Fitting a nanobody to the helical surface of TorD

The chemical problem on this face of TorD, a Vibrio chaperone involved in maturing the molybdoenzyme TorA, was its mixed character. Nonpolar side chains lay beside acidic ones on its helices, next to a short polar loop. A binder had to cover the oily patches without leaving buried polar groups unpaired. No binder here was made or assayed: structures and outcomes alike were computed.

The target: MTFAQLNEQDTQVLLKLCGALFYYHPNQYQSAGLSSIFSNEQNLTLMPVATMLSEFRTADLEALALEYDRLFCGVEEMIAPPWGSAYLDKEAVLFGDSTVAYRHFLDRCGFELNSEQKEPEDHLGLMLMVLSMLVAHQQPQQAKELLEQHMLTWSGYFLNRFHTATQSPAFLALADVTELLLQELCVRFEAKPLTKKDYWHVTQS

The starting nanobody: QVQLVESGGGLVQAEGSLRLSCLVSGDTGDNGAMGWYRQAPGKQREFVARIYSDDWTIYADSVRGRFTISKDNSKKTLYLQMGSLQPEDTAVYYCRLFTKNDYWGQGTQVTVSS

Predicted starting complex, target first:
């Protein structure tokens, strides 16, 4: 079985899972319902997905939490910030012009914008969950626009830095699965993202 | 004390082949993913290939179909079989072990002449 053979139900489930694993702190996995998914080796059995689930199931939760903190909760010199504006906007600030454009897209899709939400909407995990909902509700034009205009313009920059920066086999597998899934969806929805300059200059290693 | 030691690099003509080895010594604890990275002069270090504990492999687009990653757990050795080598493959190649700690080798030079 390949990613091209995933039906829409499995596709939206995998998008939601990858989104949740990027977004939630490992200490939230139990309350977010993710821990039970790692223990169930059932129906969705692509080898890359099985590898990812096995890595999260066997990982030390405390080590995952420390790694998440190292990657995403540092104050400065974040190697792979998980927000689109970090890569797409010249000043590399949260809530830049790319974030505003994405918010307009979300409004056109009928998503309510929560002005009191502190997490920027262009967090990769949240965008994957939005894509999951667009797939689940059979919105192929909106899925194409999300991929083409708002996500694939920077997700490659993030994923490339992330899989180099992480020391966790679980997060590494998450990045690999997500990249393969987005490559398939790019083909499936015929997305043609423009090449954008990567403005994030923190590359220390 | 974990150490990763690469070997098998050298000078080779274009279209040639090399096999890199990475010997893992010391107590690594849990087995994790292993991979190869490379750094050409004046460029950033880039991903080449990775193998997970269950033998799932993934390759960079630039090497897919030409390179093969493999491992021999009994010899604690990671391999990279490189075929159809081109001058653009010239780089220092690094072995990496992903465990609870992050380990890198010191690298082995591969030079592909035209």
């Amino acid at each position: 079985m390949t990613f091209a053979q995933l039906n829409e139900q499995d596709t939206q489930v995998l998008l939601k899972l990858c989104g949740a694993l990027f977004y939630y702190h490992p200490n939230q996995y139990q309350s977010a319902g993710l821990s039970s998914i790692f223990s169930n080796e059932q129906n969705l059995t692509l080898m890359p997905v099985a590898t990812m689930l096995s890595e999260f199931r066997t990982a030390d939760l405390e080590a995952l939490a420390l790694e998440y903190d190292r990657l995403f909760c540092g104050v400065e010199e974040m190697i792979a910030p998980p927000w689109g504006s970090a890569y797409l906007d010249k000043e590399a600030v949260l809530f830049g012009d790319s974030t505003v454009a994405y918010r307009h897209f979300l409004d056109r899709c009928g998503f309510e914008l929560n002005s009191e939400q502190k997490e920027p909407e262009d967090h990769l995990g949240l965008m994957l969950m939005v894509l999951s909902m667009l797939v689940a509700h059979q919105q192929p034009q909106q899925a194409k626009e999300l991929l083409e205009q708002h996500m694939l313009t920077w997700s490659g920059y993030f994923l490339n830095r992330f899989h180099t920066a992480t020391q966790s086999p679980a997060f590494l597998a998450l990045a690999d699965v997500t990249e393969l899934l987005l490559q398939e969806l790019c083909v499936r929805f015929e997305a043609k993202p423009l090449t954008k300059k990567d403005y994030w200059h923190v590359t220390q290693s | 004390q974990v150490q990763l030691v690469e070997s098998g690099g050298g000078l080779v003509q274009a279209e040639g082949s090399l096999r890199l080895s990475c010997l893992v010594s010391g107590d690594t604890g849990d087995n994790g993913a292993m991979g190869w990275y490379r750094q050409a002069p004046g460029k950033q270090r880039e991903f080449v290939a990775r193998i997970y504990s269950d033998d799932w492999t993934i390759y960079a687009d630039s090497v897919r179909g030409r390179f093969t990653i493999s491992k021999d757990n009994s010899k604690k050795t990671l391999y990279l079989q490189m075929g159809s080598l081109q001058p653009e493959d010239t780089a220092v190649y690094y072995c990496r072990l992903f465990t609870k700690n992050d380990y890198w080798g010191q690298g082995t030079q591969v030079t592909v002449s035209s």

Residues were numbered sequentially along each chain, without an antibody numbering scheme. Each mutant was built on and compared with the template, the best design up to that point. Mutated residues always belonged to the binder.

Mutant 1. We began with Y52->N/F98->Y. In CDR2, Y52 had rested against the target's T51, L172 and A173, hydrogen-bonding to D176 and to the backbone of L172 and A173. In CDR3, F98 had covered the target's P169 and L172. With these mutations, predicted affinity fell sharply. No reliable pose emerged. Asparagine probably lacked tyrosine's reach, though the two changes could not be separated.

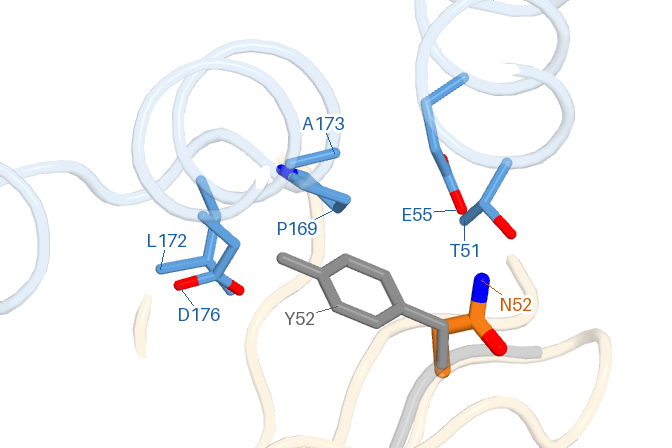
Y52->N on the template's pose near target T51, L172, A173 and D176, with the old side chain gray, the new one orange and target residues blue. Dashes in these pictures mark polar contacts in a single prediction; some don't hold up in repeat predictions, and the text doesn't count them.

Mutant 2. Next came R50->S/Y52->N, changing the same tyrosine and a CDR2 arginine that had leaned on the target's L172 and formed a salt bridge with D176. This binder was a far weaker predicted hit than the template. Its placement was uncertain, plausibly because two long partners of D176 had been shortened at once.

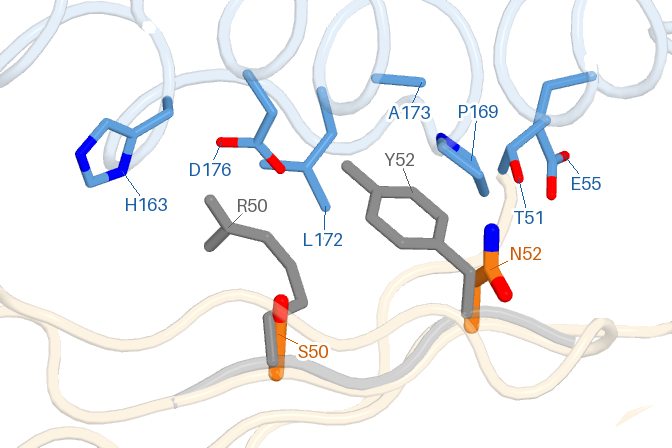
R50->S/Y52->N on the template's pose, near target L172, A173 and D176.

Mutant 3. A33->T changed a CDR1 alanine that had only grazed the target's P169 and L172. Taken alone, this variant was predicted to bind more tightly, and it became the template. Threonine brushed the same residues and also E55, while the binder's framework Q44 gained contact with target T203. Its modest extra bulk may have improved the fit, but such light contacts offered no firm explanation.

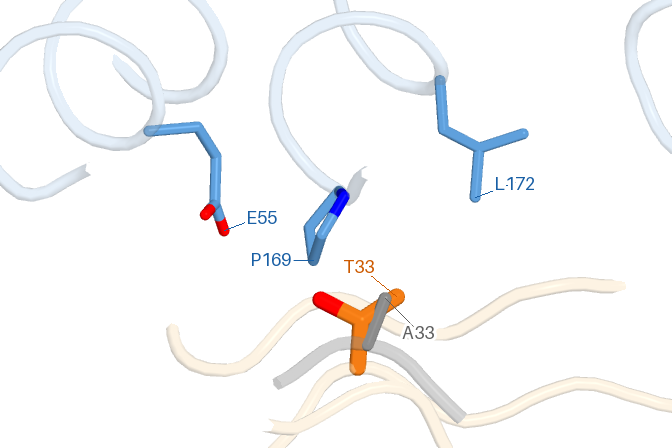
A33->T beside target E55, P169 and L172.

Mutant 4. T33->Q replaced that threonine, with its light touch on the target's E55, P169 and L172. The computed change in binding was a large decrease. The binder could not be placed with confidence, suggesting that a space that accepted alanine or threonine was too tight for glutamine.

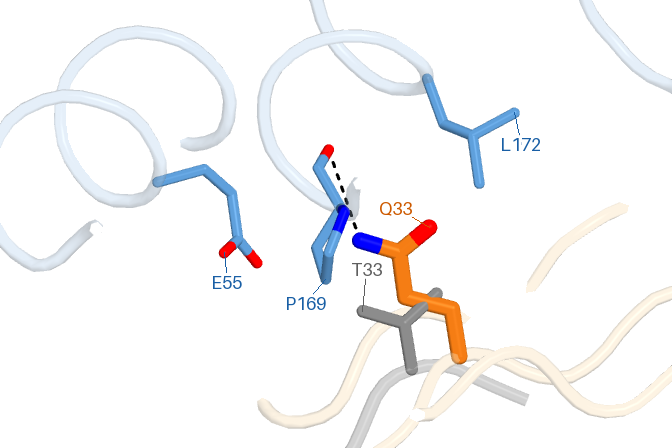
T33->Q beside target E55, P169 and L172.

Mutant 5. Y52->F kept the ring that had lain against the target's T51, L172 and A173 but removed its hydroxyl. With phenylalanine in place, the target was predicted to be engaged far worse. There was no dependable pose. So small a chemical change pointed to the hydroxyl's hydrogen bonding, around target D176, as essential.

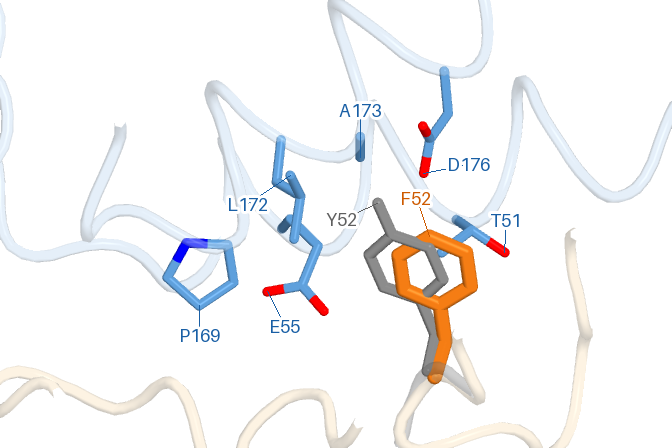
Y52->F on the template's pose, near target T51, L172, A173 and D176.

Mutant 6. Y52->K put a positive charge where tyrosine had hydrogen-bonded to the target's D176 and nearby backbone. In that event, affinity was expected to drop steeply. No convincing complex formed in the model. Lysine could in principle pair with aspartate, but its flexible chain probably could not replace a hydroxyl held on a rigid ring.

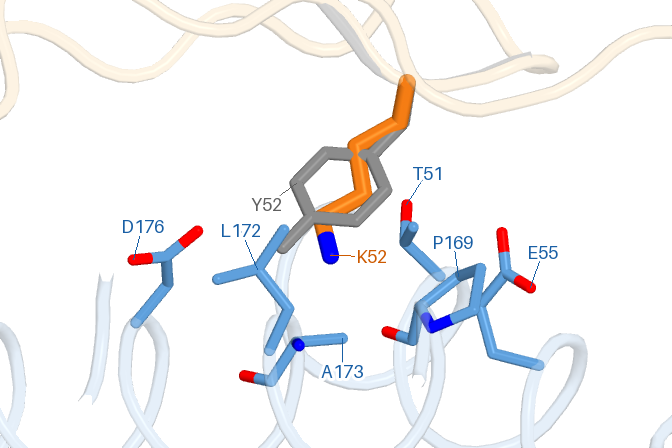
Y52->K on the template's pose, near target L172, A173 and D176.

Mutant 7. T99->S removed a methyl group from a CDR3 residue that had made no lasting contact with the target. This binder was a stronger predicted hit and took over as the template, keeping T33. Serine made no lasting contact either, so the interface did not explain the gain; an effect on loop shape was one possibility.

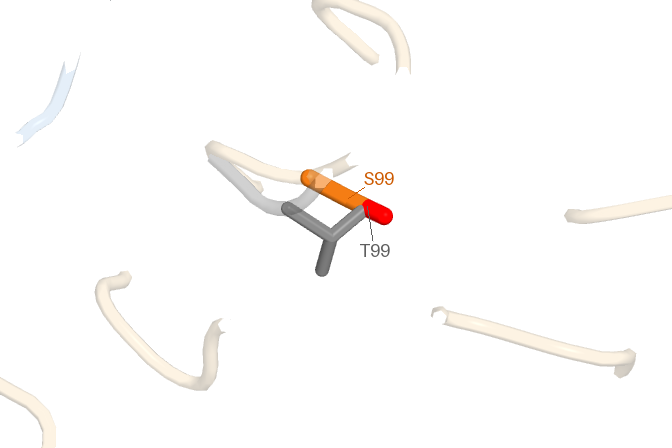
T99->S, with no target residue near enough to draw.

Mutant 8. R50->K/D54->Y altered two CDR2 residues. R50 had supplied the salt bridge to target D176, and D54 had touched and hydrogen-bonded to target T51. This variant was predicted to bind far less tightly. Its pose was unresolved. Lysine kept the charge but lacked arginine's broad guanidinium group, while tyrosine may have crowded T51; either could have been responsible.

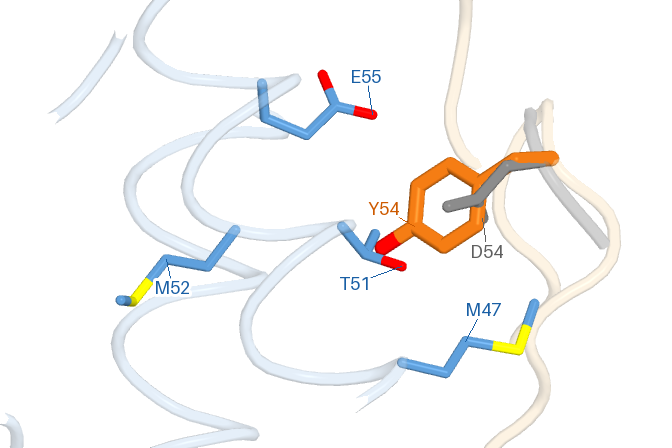
D54->Y on the template's pose, near target M47, T51 and E55.

Mutant 9. Y52->F/D54->N combined removal of the tyrosine hydroxyl, a partner of target D176, with a neutral version of the aspartate bonded to target T51. The predicted effect on binding was a large loss. N54 preserved the T51 contacts, and F52 still lay against T51, L172 and A173, but the tyrosine's hydrogen bonds were gone. As in mutant 5, packing alone appeared insufficient.

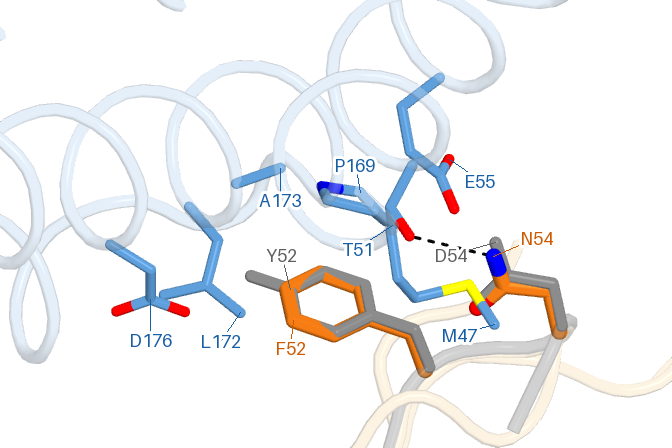
Y52->F/D54->N beside target T51, L172, A173 and D176.

Mutant 10. Y52->S offered a hydroxyl without the ring that had met the target's T51, L172 and A173. With serine in place, modelled engagement was much poorer than the template's. No trustworthy pose was found. Serine's hydroxyl presumably sat too near the binder's own backbone to reach tyrosine's partners.

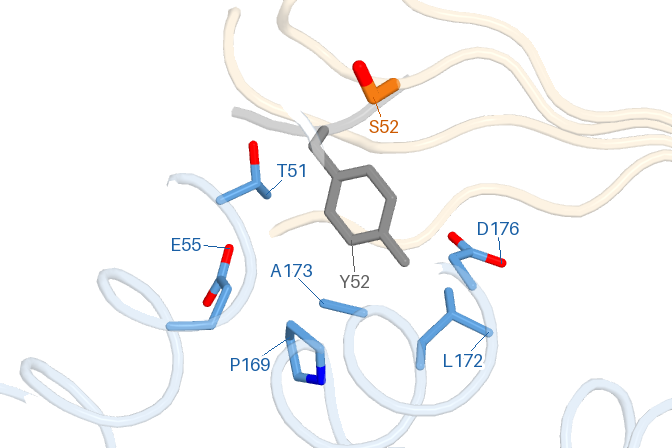
Y52->S on the template's pose, near target T51, L172, A173 and D176.

Mutant 11. Y52->T put a short, branched alcohol in place of the tyrosine bonded to target D176 and the L172 and A173 backbone. Given this mutation, affinity was predicted to decrease greatly. The binder shifted, and T52 merely touched D176. Its framework Y37, Q44 and F47 picked up target H163, V202 and N160, respectively, while R50 lost L172, D54 its packing on T51, and W56 lost M47. The new framework contacts apparently could not compensate for a loosened CDR2.

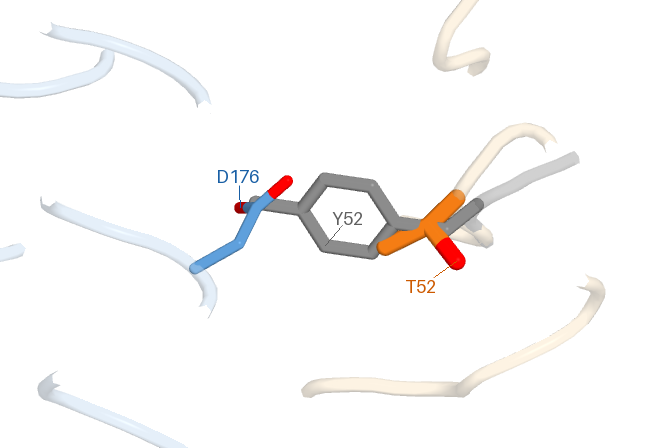
Y52->T near target D176, with the template laid onto the mutant's pose.

Mutant 12. I58->V/F98->V made two nonpolar side chains smaller. I58, in CDR2, had contacted the target's D176 and L180, and F98 had covered Q167, P169 and L172. This binder was a far stronger predicted hit and became the template. V58 retained only D176, whereas V98 kept all of phenylalanine's partners and added S168. The binder's F47 and W104 gained target H163 and T164, respectively, although Y52 no longer packed against L172. Less bulk may have let the binder settle closer to the target's loop, but neither mutation could be credited alone.

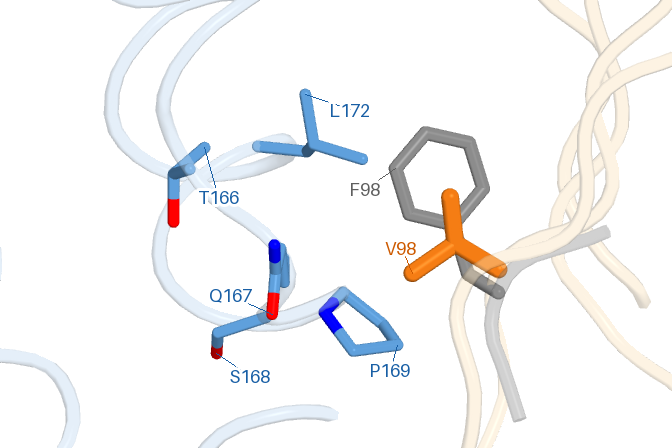
F98->V beside target Q167, S168, P169 and L172.

Mutant 13. S53->N enlarged a CDR2 serine that had just skimmed the target's E55. On its own, this variant was expected to bind less tightly than the template. Asparagine held no consistent contact. It may have fitted this edge less easily, though losing so faint a contact explained little.

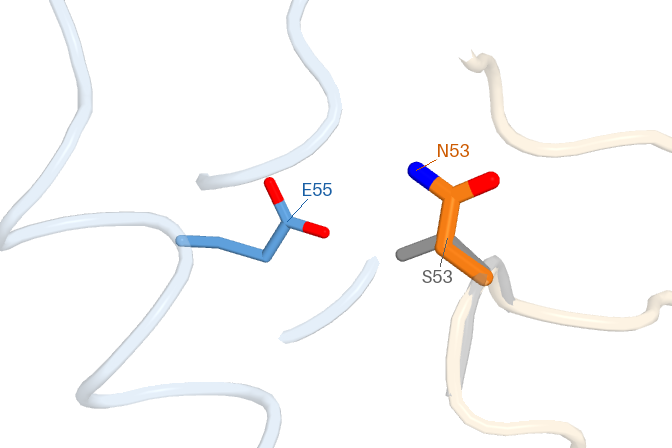
S53->N near target E55.

Mutant 14. D55->E/R96->L changed a CDR2 aspartate that had brushed target M47 and a CDR3 arginine that had hydrogen-bonded to the backbone of target H163, T164 and T166. Computed binding decreased substantially, and no pose was convincing. Leucine's side chain could not donate hydrogen bonds, making it the likelier cause, although D55->E was never examined separately.

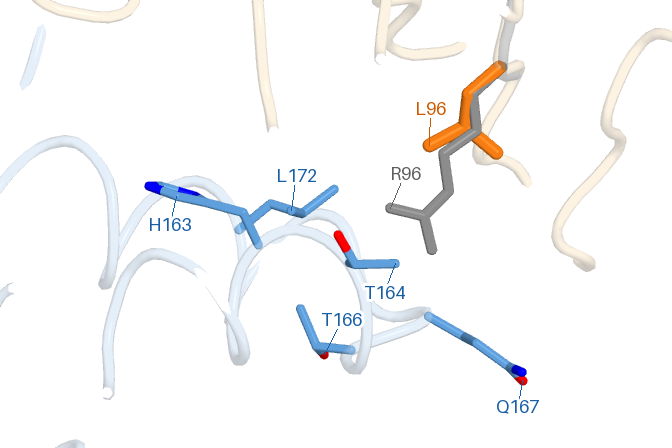
R96->L on the template's pose, near target H163, T164 and T166.

Mutant 15. R50->Y exchanged the arginine that had touched target L172 and paired with D176 for a neutral aromatic residue. With tyrosine there, the target was predicted to be held much more weakly. The model gave no secure placement, consistent with a need for the salt bridge, though the ring might also have fitted badly.

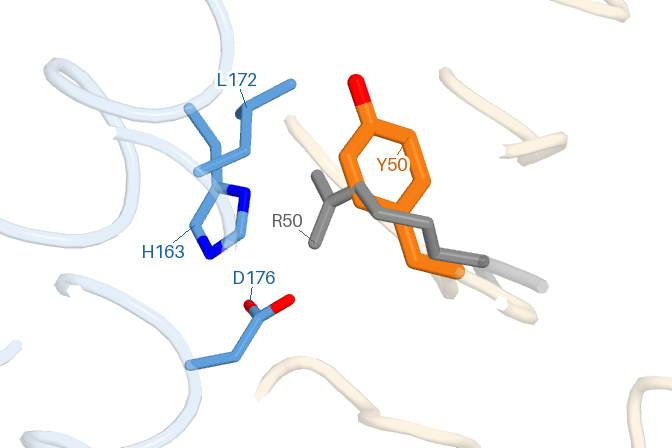
R50->Y beside target H163, L172 and D176.

Mutant 16. R96->E reversed the charge of the residue bonded to the backbone of target H163, T164 and T166. Upon this mutation, expected affinity fell steeply, with no credible pose. Arginine had presumably donated hydrogen bonds to carbonyl oxygens at the end of a helix, which a carboxylate would instead repel.

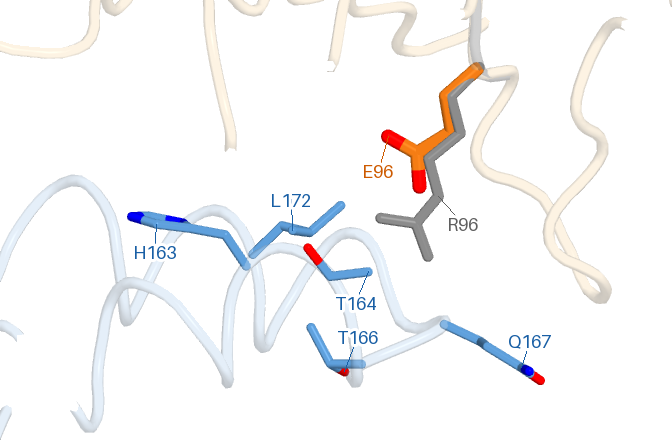
R96->E on the template's pose, near target H163, T164 and T166.

The best design overall was mutant 12, carrying A33->T/I58->V/F98->V/T99->S. It had a confidently modelled interface and was predicted to bind far better than the starting nanobody.

Its sequence: QVQLVESGGGLVQAEGSLRLSCLVSGDTGDNGTMGWYRQAPGKQREFVARIYSDDWTVYADSVRGRFTISKDNSKKTLYLQMGSLQPEDTAVYYCRLVSKNDYWGQGTQVTVSS

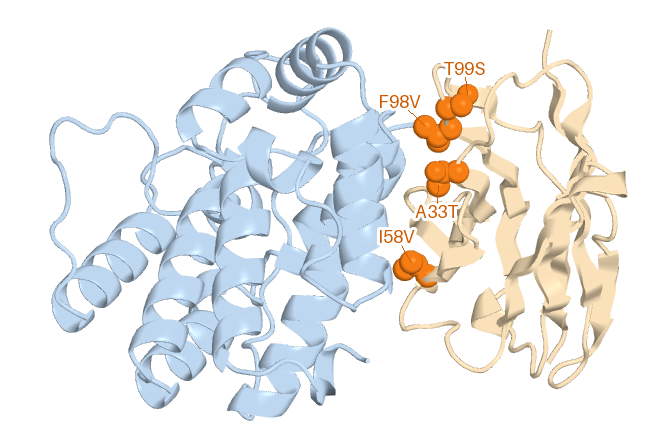
The whole final complex, with the target pale blue, the binder pale orange and side chains differing from the start as orange spheres.

What did this target want? The predictions favored precisely placed hydrogen-bond donors: the binder's R50 paired with target D176, Y52 with both ring and hydroxyl at D176 and the L172 and A173 backbone, and R96 at the backbone of H163, T164 and T166. Alongside them, the binder's D54 bonded to T51, and W56, never varied, spread its large ring over M47, P48, T51, D176 and L180. Framework Y37, F47 and W104 lined the target's H163 and T164.

Around that core, the predictions favored compact side chains on the binder: threonine at 33, serine at 53 and 99, and valines at 58 and 98 as a pair. They argued against a long side chain at 33, against giving up either arginine, and against every replacement tried for Y52, even phenylalanine.